Biochemist: Which surface of the target does this antibody Fv cover?

Structural biologist: A patch of loops, with several acidic side chains, on a bacterial cupin 2 conserved barrel domain-containing protein. Every structure and outcome here is computed from modelled interfaces, not measured.

Biochemist: Numbering runs sequentially along each chain.

The target is: MKIYRAKEAILQPREGYQLGILAEVQLSQDVSSVGFFRPQIPPRGKVGGHYHEEVVEFMFFPKKARIRCGSEIFDVAEGDIAVFHPGELHEVMAGDEGISPLVVKLPNNPKDKKAP

The starting antibody is: VH: DVQLQESGPSLVKPSQTLSLTCSVTGDSISGNKWSWIRKFPGNRLEYMGYVRINGNAIYNPSLKSRISITRDTSKNQYYLDLNSVTTEDTATYYCANYSMSYWGQGTLVTVSA VL: DIVLTQSPATLSVTPGNSVSLSCRASQSVYPQLHWYQQKSHESPRLLIKFTRIKESGIPSRFSGSGSGTDFTLSINSVETEDFGMYFCQQSYNRLKTFGGGTKLEIK

How does light-chain Q32F+R94N look for binding?

Structural biologist: Very poor; predicted binding deteriorates sharply. Originally Gln32 rests on target Pro86 and Arg94 forms a salt bridge with target Asp30. The mutant cannot be placed reliably, so neither mutation can be singled out.

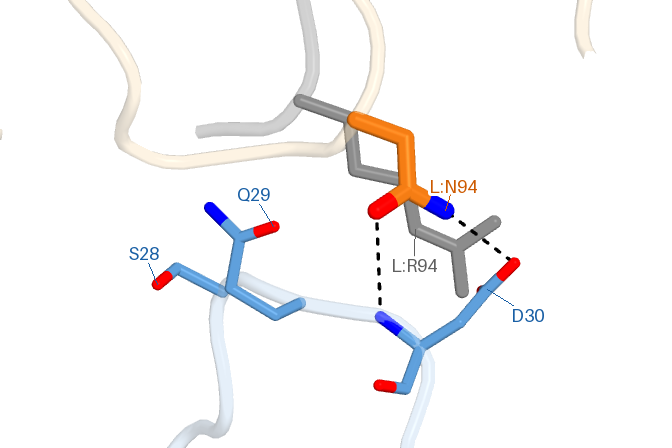
Light-chain R94N near target Ser28, Gln29 and Asp30, with the old side chain gray, the new orange and target residues blue. Here and below, any dashes link polar atoms that lie close in one sampled model; some don't hold up in repeat predictions, and the text doesn't count them.

Biochemist: Is binding diminished in the light-chain F50V mutant?

Structural biologist: Yes, greatly, in the prediction. Phe50, in CDR-L2, lies against target Glu53, Pro86 and Gly87. Valine yields no trustworthy complex, perhaps because it cannot span that surface.

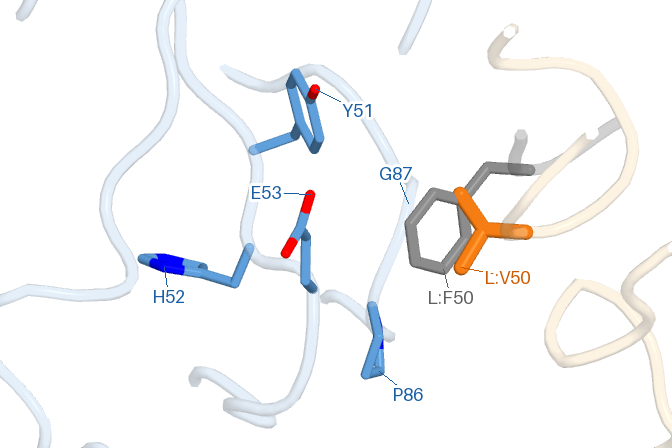
Light-chain F50V near target Glu53, Pro86 and Gly87.

Biochemist: Should I prioritize light-chain I53R?

Structural biologist: No particular reason; predicted binding is about unchanged. Both side chains lean on target Tyr51, and light-chain Tyr92 gains packing on target Ser28. The starting design remains the incumbent, our best so far.

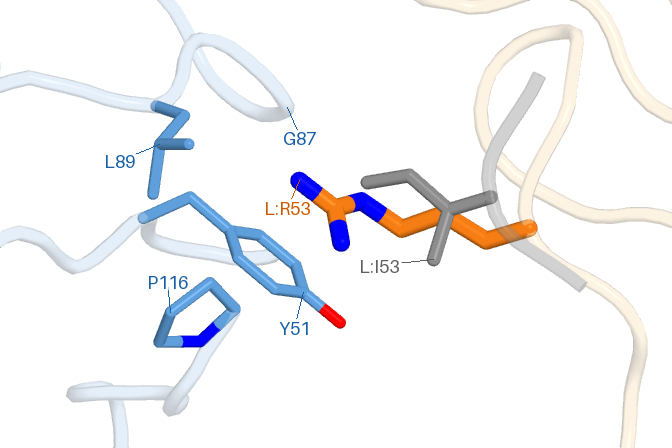
Light-chain I53R near target Tyr51.

Biochemist: Is light-chain F50W harmful or helpful?

Structural biologist: Very harmful, the prediction suggests. Tryptophan leaves no convincing arrangement where phenylalanine covered target Glu53, Pro86 and Gly87. With both larger and smaller side chains faring badly, shape seems to matter.

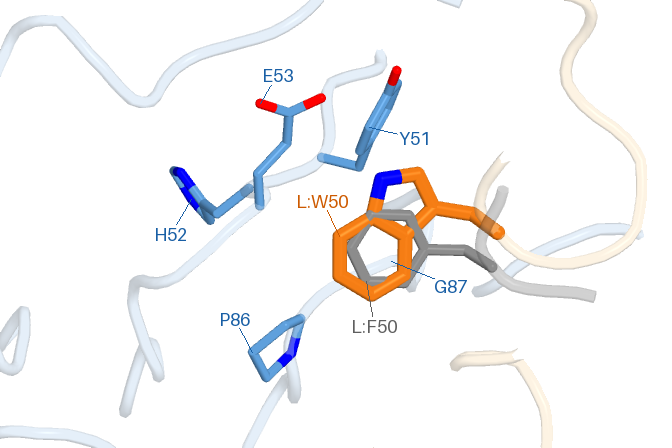
Light-chain F50W near target Glu53, Pro86 and Gly87.

Biochemist: How does light-chain P31A+Y92F look?

Structural biologist: Very promising; predicted binding improves greatly, making this the incumbent. Ala31 only grazes target Gly87 and Glu88, where proline packed. Phe92 packs on target Ser28, replacing tyrosine's backbone hydrogen bond. Light-chain Tyr30 and Asn93 also settle against target His85 and Ser28, respectively. The loops may seat better, but the credit belongs to the pair.

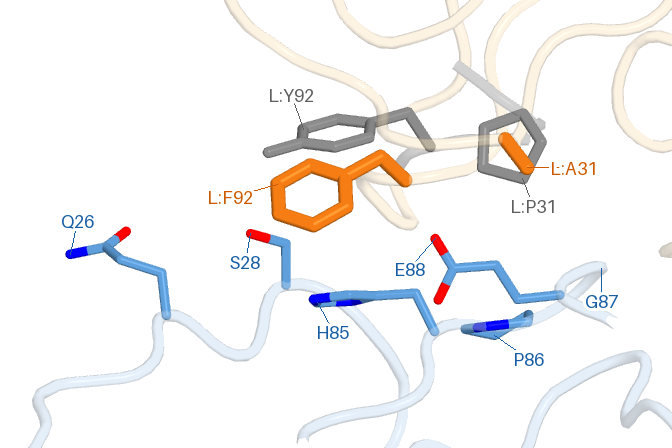
Light-chain P31A+Y92F near target Ser28, His85, Gly87 and Glu88.

Biochemist: Does light-chain Y30H diminish binding?

Structural biologist: Yes, as modelled, so it is dropped. Either ring at this CDR-L1 position meets target His85. The contacts leave the loss unexplained, though histidine offers less surface.

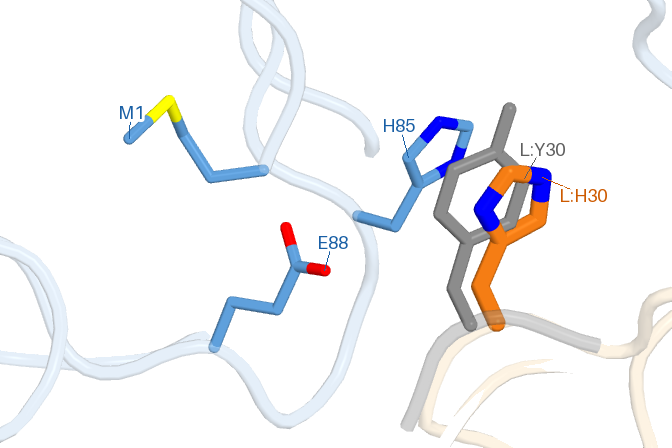
Light-chain Y30H near target His85 and Glu88.

Biochemist: Should I prioritize heavy-chain R52L?

Structural biologist: Not especially; predicted binding holds level, and the incumbent stays. In CDR-H2, packing on target Asp30 replaces a salt bridge to it, while some light-chain contacts with target Ser28 and Gln29 vanish. That bridge looks dispensable, possibly because heavy-chain Lys33 also pairs with Asp30.

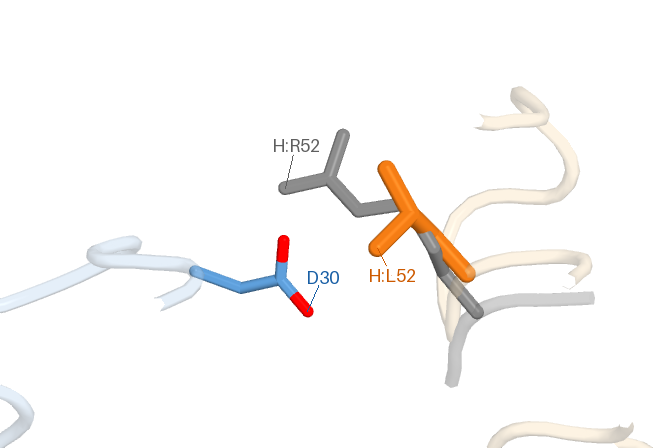
Heavy-chain R52L near target Asp30.

Biochemist: Is light-chain F92I harmful or helpful?

Structural biologist: Harmful, by prediction. This CDR-L3 residue trades packing on target Ser28 for backbone hydrogen bonds to Ser28 and Gln29, while light-chain Gln32 loses its bond to Gln29. A flat ring probably fits better than a branched side chain, and Phe92 stays.

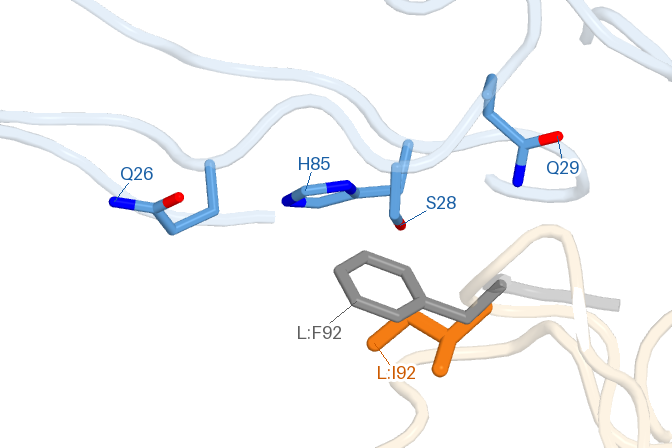
Light-chain F92I near target Ser28, Gln29 and His85.

Biochemist: How does light-chain I53R look on the present incumbent?

Structural biologist: Promising; predicted binding improves, and we keep it. Arginine still packs on target Tyr51, as isoleucine did. Elsewhere, light-chain Phe92 gains a backbone hydrogen bond to target Gln29, and light-chain Arg94 packs on target Asp30. Since this mutation was neutral earlier, its value apparently depends on the surrounding sequence.

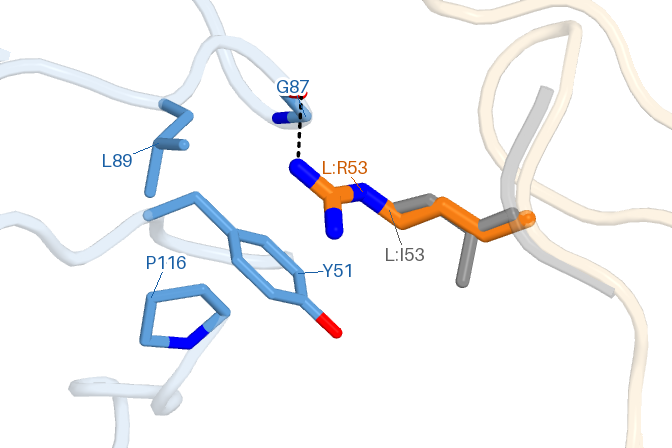
Light-chain I53R near target Tyr51 and Leu89.

Biochemist: Is binding diminished with light-chain R53I+N93K?

Structural biologist: Yes, it is predicted to weaken. Ile53 retains the target Tyr51 contact, but Lys93 scarcely reaches target Ser28, where asparagine packed. Hydrogen bonds to target Ser28 and Gln29 go, although light-chain Arg94 gains a salt bridge to target Asp30. The reversion alone could explain the decline, and neither mutation is kept.

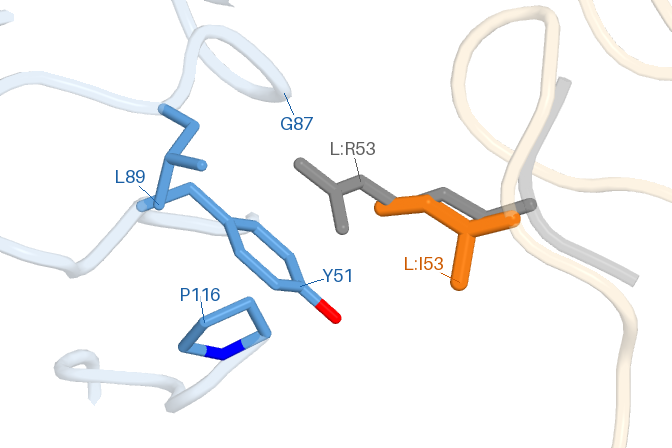
Light-chain R53I near target Tyr51.

Biochemist: Should I prioritize light-chain A31K+S91Y?

Structural biologist: No; predicted binding falls steeply. Lys31, like alanine, only brushes target Glu88, forming no salt bridge. Tyr91 makes a backbone hydrogen bond to target Gln29, which serine merely skimmed, but light-chain Gln32, Asn93 and Arg94 lose contacts with target Ser28 or Gln29. The added bulk may unsettle these loops.

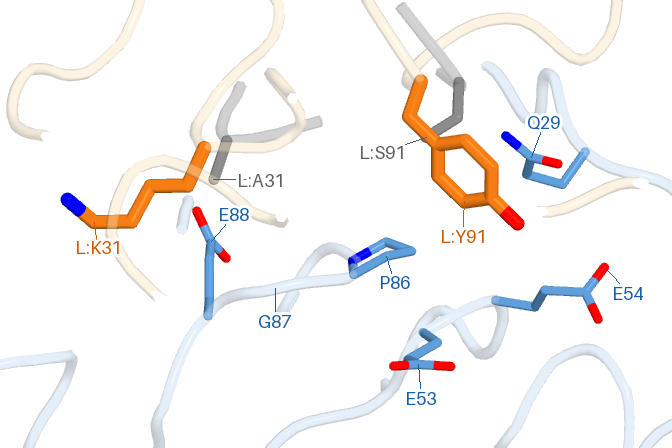
Light-chain A31K+S91Y near target Gln29, Gly87 and Glu88.

Biochemist: Is heavy-chain R52M+light-chain F50T harmful or helpful?

Structural biologist: Very harmful, as computed. Met52 gives up the salt bridge and hardly meets target Asp30. Thr50 keeps target Gly87 but loses Glu53 and Pro86. Given that leucine was tolerated at heavy-chain 52, I suspect the missing phenylalanine.

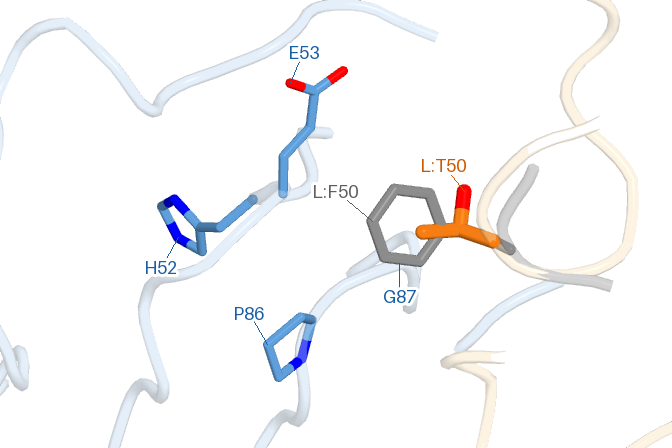
Light-chain F50T near target Glu53, Pro86 and Gly87.

Biochemist: How does light-chain F50S+F92E look?

Structural biologist: Very poor; predicted binding deteriorates badly, with no dependable complex to inspect. The mutations remove the ring over target Pro86 and the one beside target Gln29. Glutamate also brings negative charge toward an acidic surface, though the causes cannot be separated.

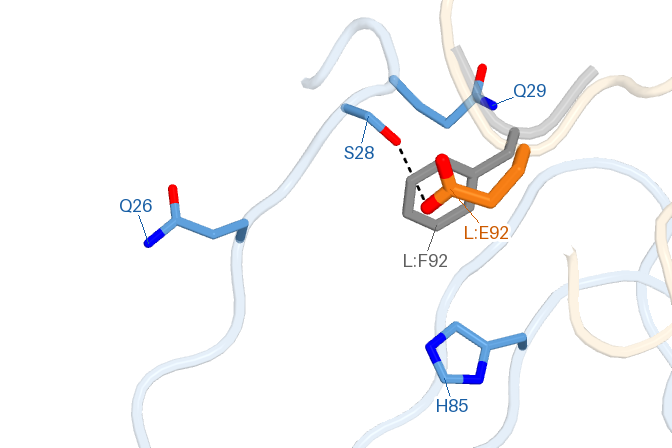
Light-chain F92E near target Ser28, Gln29 and His85.

Biochemist: Is binding diminished in light-chain Y30N+R94Y?

Structural biologist: Yes, the predicted loss is large. Asn30 largely relinquishes tyrosine's packing on target His85. Tyr94 keeps arginine's contacts with target Ser28 and Asp30 but not Gln29, and heavy-chain Lys33 loses its Asp30 salt bridge. Either mutation could be responsible.

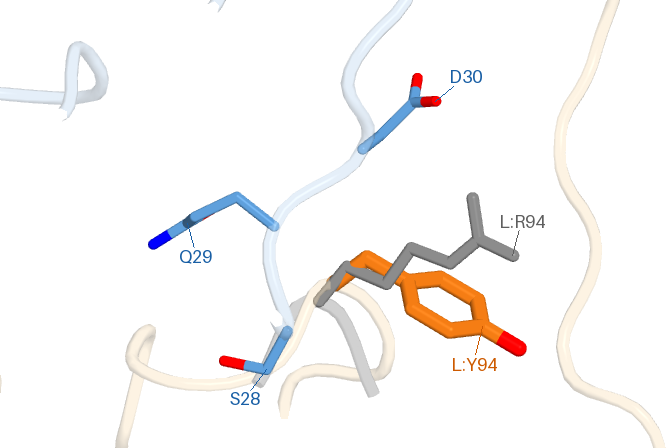
Light-chain R94Y near target Ser28, Gln29 and Asp30.

Biochemist: Should I prioritize light-chain Y30Q?

Structural biologist: No; expected binding drops sharply. Glutamine still packs on target His85 and even adds a hydrogen bond, yet the heavy-chain Lys33 bridge to target Asp30 and light-chain contacts with target Gln29 disappear. Tyrosine's broad ring may help position the whole interface.

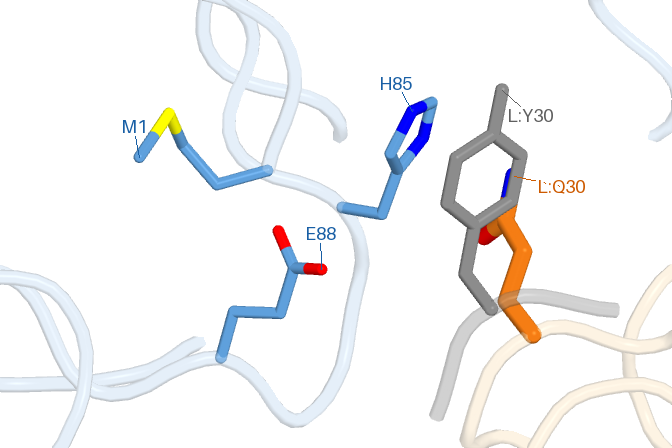
Light-chain Y30Q near target His85 and Glu88.

Biochemist: Is heavy-chain S99K+light-chain Q32A harmful or helpful?

Structural biologist: Helpful, by prediction, and it becomes the incumbent. Ser99, in CDR-H3, had no lasting contact, whereas Lys99 forms salt bridges with target Glu53 and Glu54, despite the like charge of target Lys114 nearby. Ala32 surrenders the hydrogen bond to target Gln29 and most packing on Pro86. Meanwhile, heavy-chain Tyr98 reaches target Glu54, light-chain Phe92 reaches target His85, and light-chain Arg94 pairs with target Asp30. Charge pairing plausibly helps, but neither mutation is tested alone.

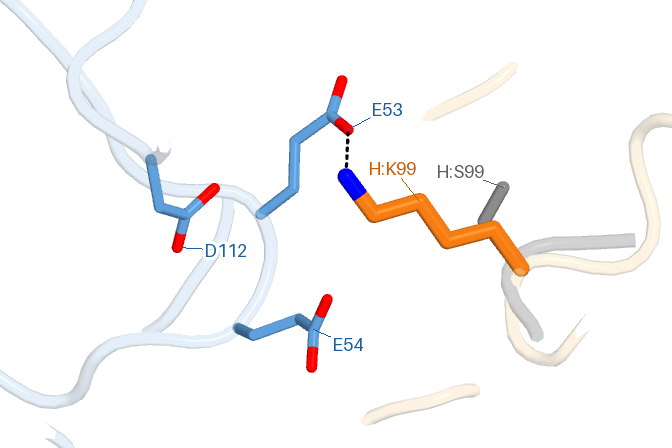
Heavy-chain S99K near target Glu53, Glu54 and Asp112.

Biochemist: Which design is best overall?

Structural biologist: That one, carrying heavy-chain S99K and light-chain P31A+Q32A+I53R+Y92F. Its interface is confidently modelled, and its predicted binding far exceeds the starting design's.

Its sequence is: VH: DVQLQESGPSLVKPSQTLSLTCSVTGDSISGNKWSWIRKFPGNRLEYMGYVRINGNAIYNPSLKSRISITRDTSKNQYYLDLNSVTTEDTATYYCANYKMSYWGQGTLVTVSA VL: DIVLTQSPATLSVTPGNSVSLSCRASQSVYAALHWYQQKSHESPRLLIKFTRRKESGIPSRFSGSGSGTDFTLSINSVETEDFGMYFCQQSFNRLKTFGGGTKLEIK

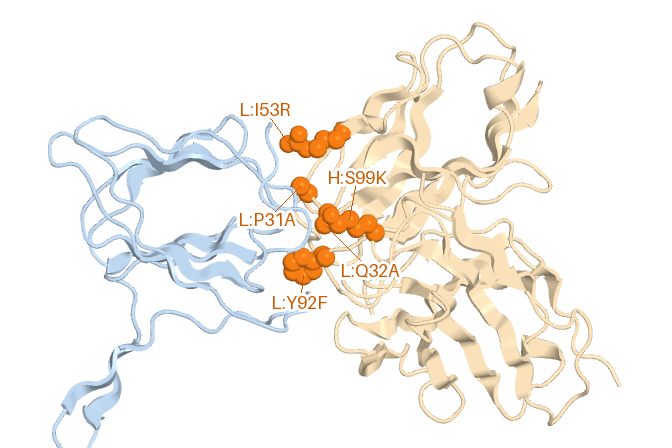
The final complex, with the target pale blue, the binder pale orange and side chains differing from the start as orange spheres.

Biochemist: So what does this target want from a binder?

Structural biologist: The predictions favor positive charges facing target Asp30, Glu53 and Glu54, supplied by heavy-chain Lys33 and Lys99 and light-chain Lys49 and Arg94. Heavy-chain Arg52 joins them but tolerates leucine.

They also favor particular light-chain rings: Phe50 over target Glu53, Pro86 and Gly87, Tyr30 against target His85, and Phe92 beside target Gln29 and His85. Light-chain Arg53 suits target Tyr51 in the later background, and alanines at light-chain 31 and 32 each arrive in a favorable pair.

Avoid replacing those rings, even to gain a hydrogen bond. Be wary, too, of enlarging light-chain 31 and 91 together or removing light-chain Arg94, although that evidence comes only from double mutants.